User: A tryptophan sits on the mostly helical site of my target, a carboxymuconolactone decarboxylase-like domain-containing protein. How does my 87-residue minibinder meet it?

Target: MLHVIKHRLDVWAEHPQYWEHMLAIDKRLYASSISRRLIELIKIRASQINKCVYCIDYHTEEAIAHGESPRRIFLLSAWAESPLFTDVEKAVLQATEEITHISERGLTDTTYQQLERYFSKSEIADLIVMICHINFLNRVGIATGTVAT

Starting binder: SEEVRREFYRVMREAAELPADPDTSHVRRRLLQRAGHAARMYERAERAGAPPSYLEAILYIMERILDSGRSLRRVLEERARERAARQ

Expert: The binder's second and third helices gather around that residue, Trp19, and extend across the target's Leu23 to Arg36 and Asp57 to His66. All structures and binding effects here are predicted by a model, not measured in a laboratory. Each variant is built from and compared with the best design so far, the reference.

User: Binder Tyr60 lies against target Leu23, Asp26 and Lys27, hydrogen-bonding to Asp26 and the Lys27 backbone. Would you estimate that Y60R strengthens, weakens or preserves binding?

Expert: Weakens it greatly, by this estimate. No reliable binding mode emerges. A flexible, charged arginine probably cannot replace the ring's packing and may be repelled by Lys27.

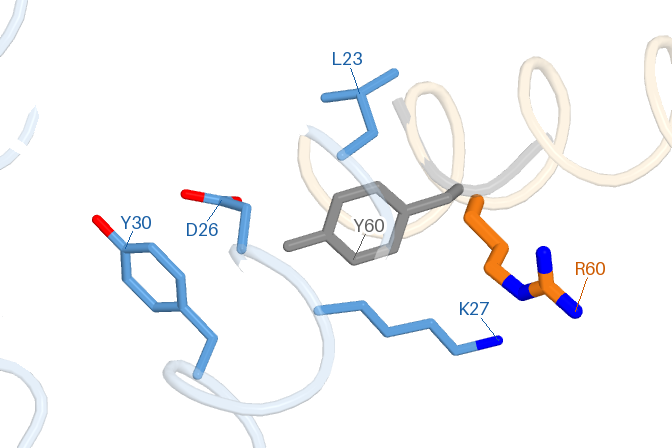
Y60R laid onto the reference pose, with the old side chain gray, the new one orange, and target Leu23, Asp26, Lys27 and Tyr30 blue. Throughout, dashed lines are the polar contacts of just the one model drawn; the description keeps to bonds found in a majority of the models.

User: Binder His26 touches and hydrogen-bonds to target Glu61, while binder Asp67 forms a salt bridge with target Arg36. Is H26K with D67Y expected to increase affinity?

Expert: No; a large decrease is expected, and the binder's placement becomes uncertain. Losing the salt bridge is a plausible cause, but either edit could be responsible.

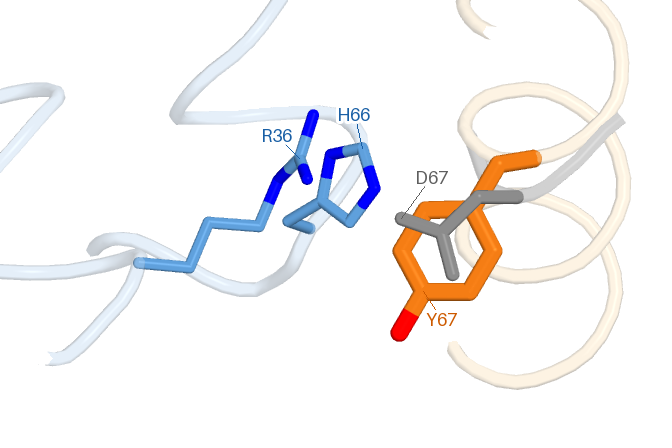
D67Y beside target Arg36 and His66.

User: Binder Arg64 pairs with target Asp26 and rests on Tyr30, close to the like-charged Arg36. Assess whether R64E damages binding.

Expert: It does; predicted binding suffers badly, with no dependable pose. Glutamate might suit Arg36, but it probably meets repulsion from the target's Asp26 and Glu62.

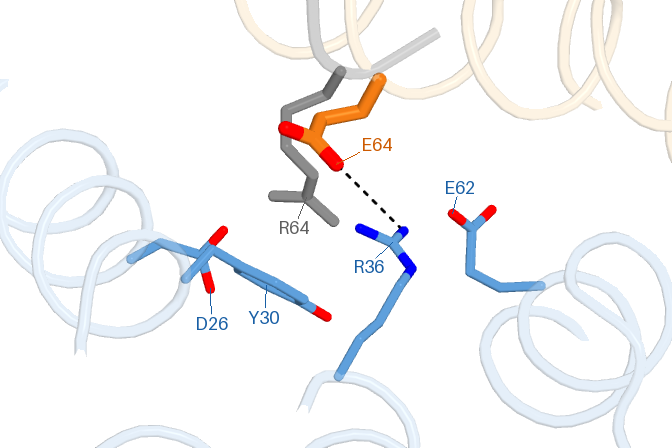
R64E among target Asp26, Tyr30, Arg36 and Glu62.

User: Ala39, in the binder's second helix, has no lasting contact with the target. Verdict on A39G?

Expert: Beneficial, as modelled, so this becomes the reference. Gly39 makes no steady contact either, leaving the gain unexplained.

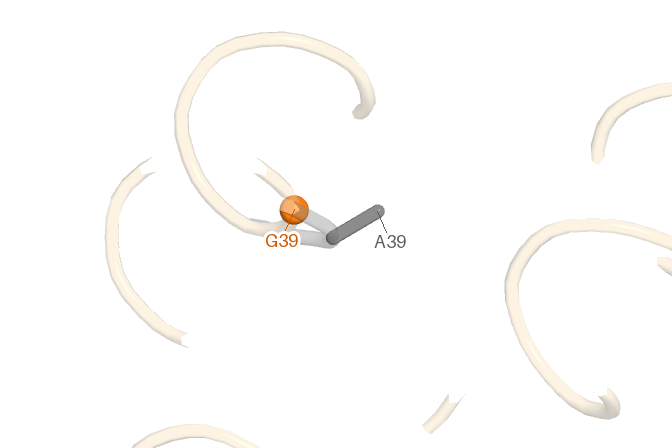
A39G, with no target residue near enough to show.

User: Binder Tyr54 nestles against target Pro16, Trp19 and Glu20. I need a binder at least as good as the reference. Does Y54G clear that bar?

Expert: No, it is predicted to fall far short. Gly54 only grazes Glu20, binder Ala57 and Ile58 lose Trp19, and binder Leu72 loses its packing on target Ala65. The ring probably helps seat the whole third helix, which glycine may also loosen.

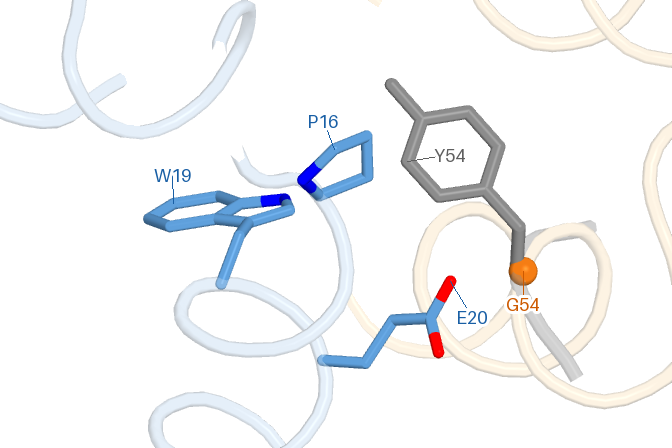
Y54G facing target Pro16, Trp19 and Glu20.

User: Y60D replaces the binder tyrosine that touches target Leu23, Asp26 and Lys27. What is your best estimate: stronger, weaker or unchanged binding?

Expert: Much weaker, by this estimate, and the model cannot place the binder reliably. Aspartate probably gives up the ring's packing while setting a negative charge beside Asp26.

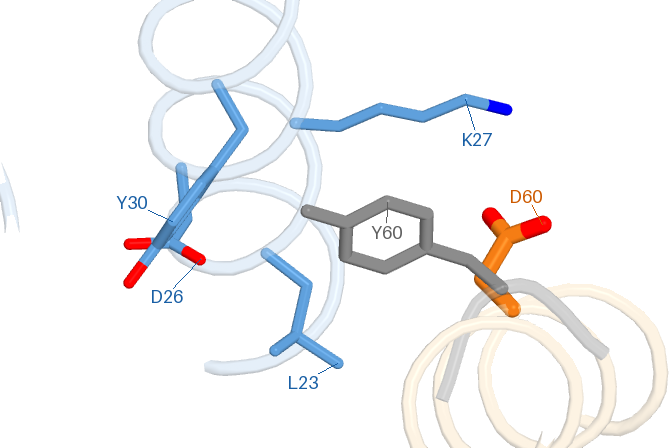
Y60D with target Leu23, Asp26, Lys27 and Tyr30.

User: Y60P with R64A replaces that tyrosine and the binder arginine that contacts target Asp26 and Tyr30. Should affinity rise?

Expert: No; a steep drop is expected. The binder adopts a different pose, with Pro60 holding no steady contact and Ala64 against target His7. Both partners of Asp26 are gone and proline may distort the helix, though these effects cannot be separated.

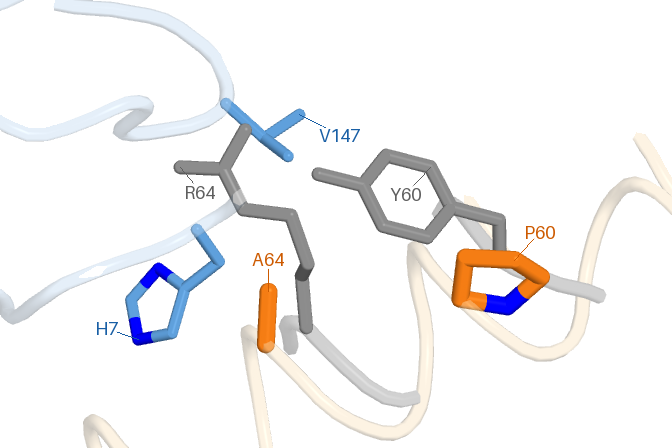
Y60P and R64A, with the old binder laid onto the new pose near target His7 and Val147.

User: Binder Ser25 and Arg74, in the second and third helices, lack steady target contacts. Assess whether S25A with R74K damages binding.

Expert: It doesn't; predicted binding improves, and both edits join the reference. Neither new residue engages the target steadily. Alanine may stabilize its helix, but the contacts offer no explanation and neither edit can be credited alone.

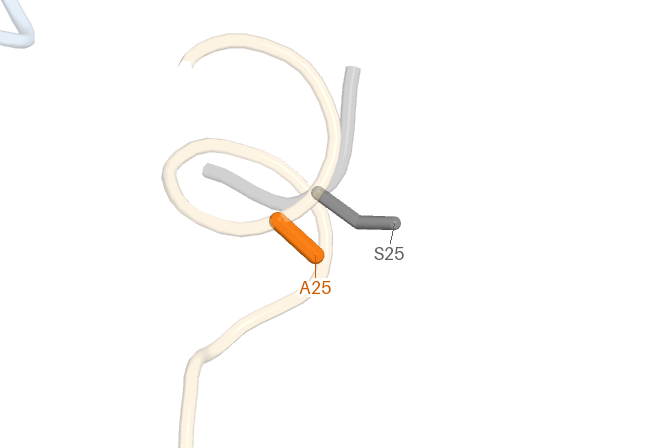
S25A, with no target residue within drawing range.

User: Binder Arg73, in the third helix, also has no persistent partner on the target. Verdict on R73K?

Expert: Beneficial in the prediction, and carried into the reference. Lys73 finds no persistent partner either, so the reason is unclear.

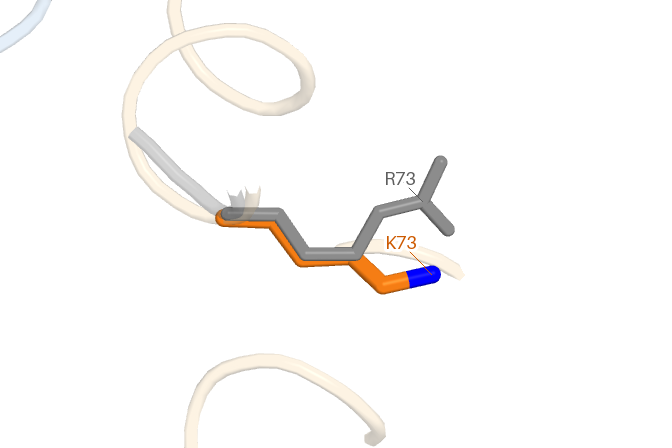
R73K, with no target residue close enough to appear.

User: Binder Ser53 hydrogen-bonds to target Glu20, and binder Tyr60 to target Asp26 and the Lys27 backbone. Is S53A with Y60F at least as good as the reference?

Expert: No, it falls far short in the model. Ala53 just brushes Glu20, and Phe60 keeps only packing on Lys27. Binder Arg30 gains a hydrogen bond to the target's Thr149 backbone, but binder Asp23, His26 and Met41 lose packing on target Ile64, Glu61 and Trp19, respectively. One or both missing hydroxyls probably help position the binder.

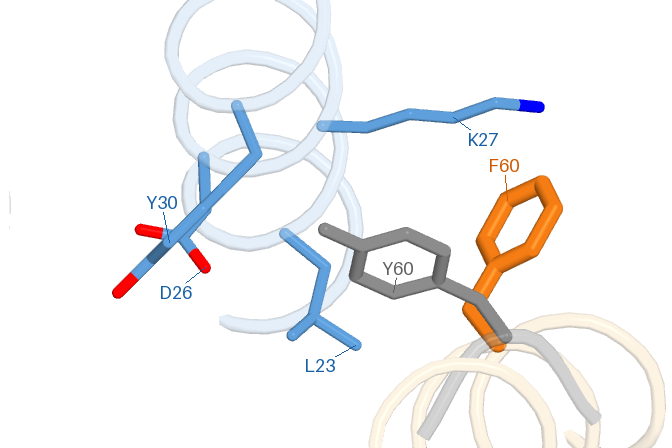
Y60F next to target Leu23, Asp26, Lys27 and Tyr30.

User: Binder Arg30 leans on target Glu61 and forms a salt bridge with it. Do you estimate that R30K strengthens, weakens or preserves binding?

Expert: Weakens, by this estimate. Lys30 keeps both interactions and adds a salt bridge to target Asp57, so the contacts don't explain the loss. Arginine's broader charged group may suit this acidic patch better.

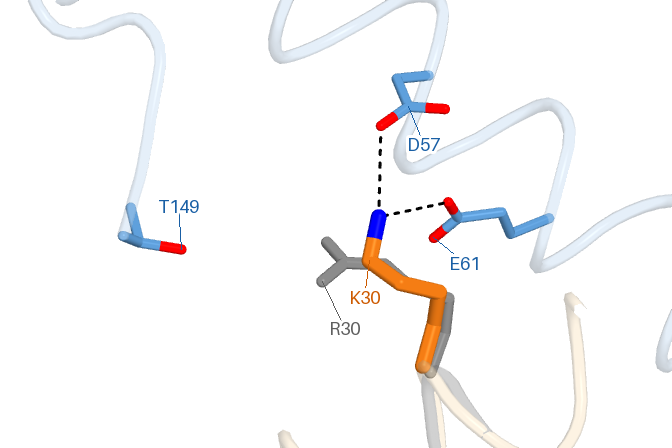
R30K near target Asp57, Glu61 and Thr149.

User: Binder Leu72 sits against target Ala65, and their backbones share a hydrogen bond. Is L72V expected to increase affinity?

Expert: No; a large decrease is expected. Val72 still touches Ala65, but the hydrogen bond disappears, as does the packing of binder Asp23 and His26 on target Ile64 and Glu61. Shorter, beta-branched valine may shift this end of the interface.

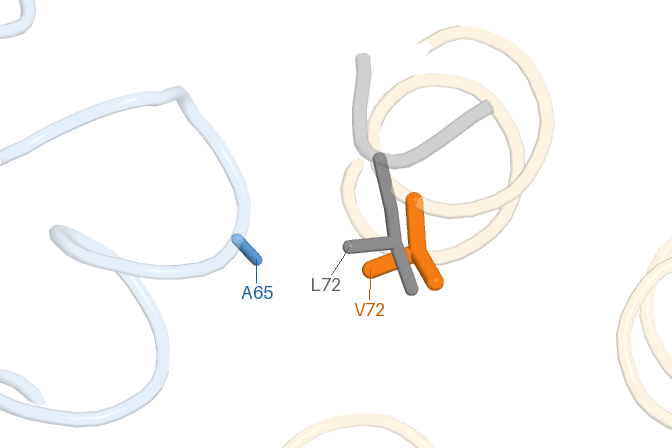
L72V beside target Ala65.

User: D67R reverses the charge of the binder aspartate paired with target Arg36. Assess whether it damages binding.

Expert: It does; computed binding suffers severely, and no trustworthy pose remains. Attraction to Arg36 probably turns into repulsion. A need for that salt bridge would also fit the variant containing D67Y.

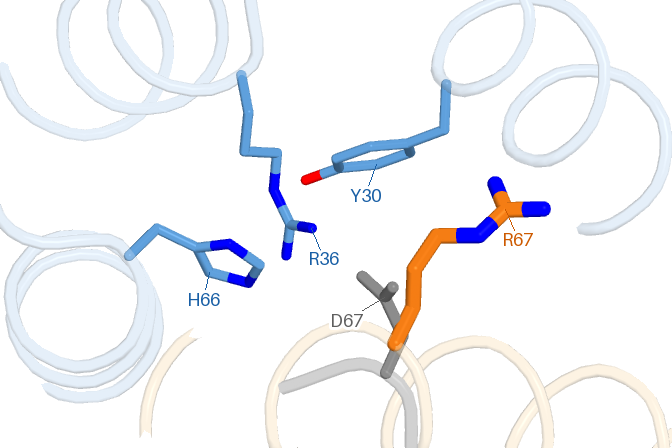
D67R laid onto the reference pose, with target Tyr30, Arg36 and His66.

User: In the current reference, binder Arg64 rests on target Tyr30 near Arg36, without its earlier bridge to Asp26. Verdict on R64Q?

Expert: Neutral, as predicted, so the reference keeps Arg64. Gln64 only skims Tyr30 and Arg36, and reduced repulsion may offset the lost packing. This suggests that R64E suffers more from adding a negative charge than from removing arginine.

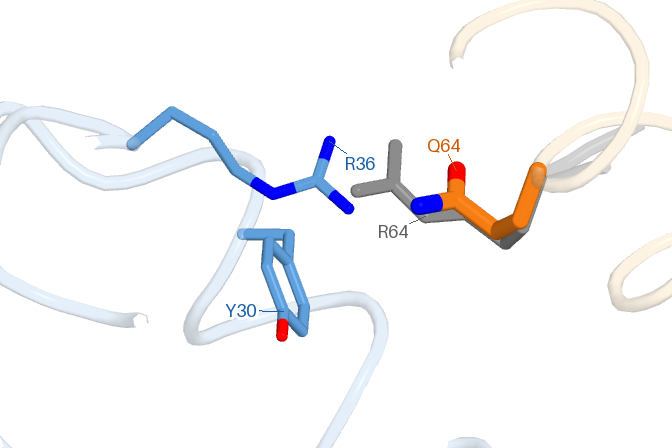
R64Q with target Tyr30 and Arg36.

User: Binder Leu31 scarcely reaches target Glu62, while binder Tyr60 engages target Leu23, Asp26 and Lys27. Does L31F with Y60F at least match the reference?

Expert: No, it is predicted to fall far short, with no well-defined placement. Both variants containing Y60F fare poorly, which points to the tyrosine's hydroxyl. Neither isolates that edit, however, and the bulk of Phe31 could also matter.

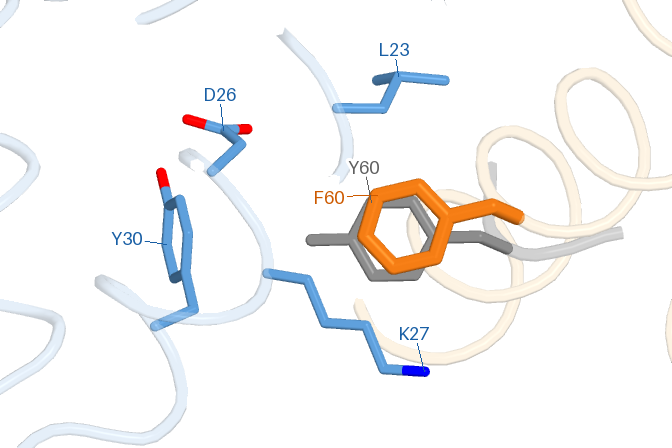
Y60F shown with target Leu23, Asp26, Lys27 and Tyr30.

User: Binder Met41 lies against target Trp19. What is your estimate for M41L: stronger, weaker or preserved binding?

Expert: Weaker, by this estimate. Leu41 has no steady hold on the target, probably because its branched side chain lacks methionine's flexible reach.

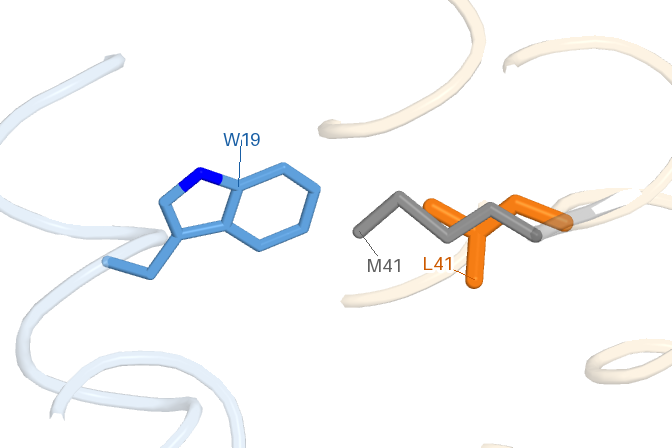
M41L near target Trp19.

User: Which design comes out best, and what does this target want from a binder?

Expert: The best carries S25A, A39G, R73K and R74K. It is predicted to bind far better than the start, with a confidently modelled interface, although none of those positions steadily touches the target.

Best design: SEEVRREFYRVMREAAELPADPDTAHVRRRLLQRAGHAGRMYERAERAGAPPSYLEAILYIMERILDSGRSLKKVLEERARERAARQ

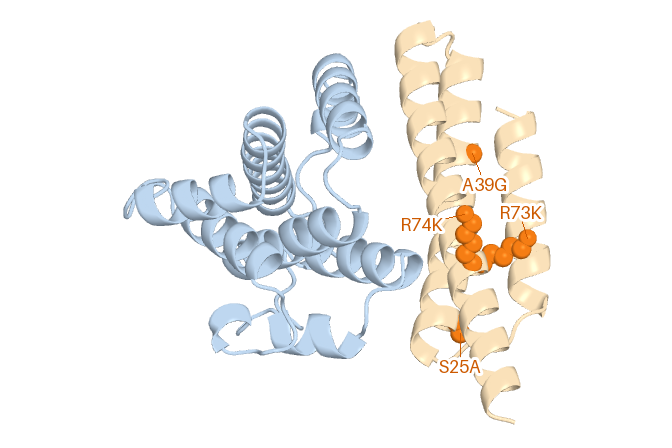
The whole complex, with the target pale blue, the binder pale orange and the side chains changed from the start as orange spheres.

The predictions favor enclosing target Trp19 with the binder's aromatic Tyr54 and long, flexible Met41, alongside Ala57, Ile58 and Ile61. At binder position 60 they favor tyrosine, whose ring covers target Leu23 and Lys27 while its hydroxyl can bond to Asp26. They also favor complementary charges, with binder Asp67 facing target Arg36 and arginine rather than lysine at position 30 facing target Glu61. Against target Ala65, leucine suits binder position 72, while position 64 accepts arginine or neutral glutamine.

They disfavor removing either tyrosine ring, shortening Met41 or Leu72, and placing a negative charge at 64 or a positive one at 67. The predicted gains all come from keeping the contact residues and editing positions outside them.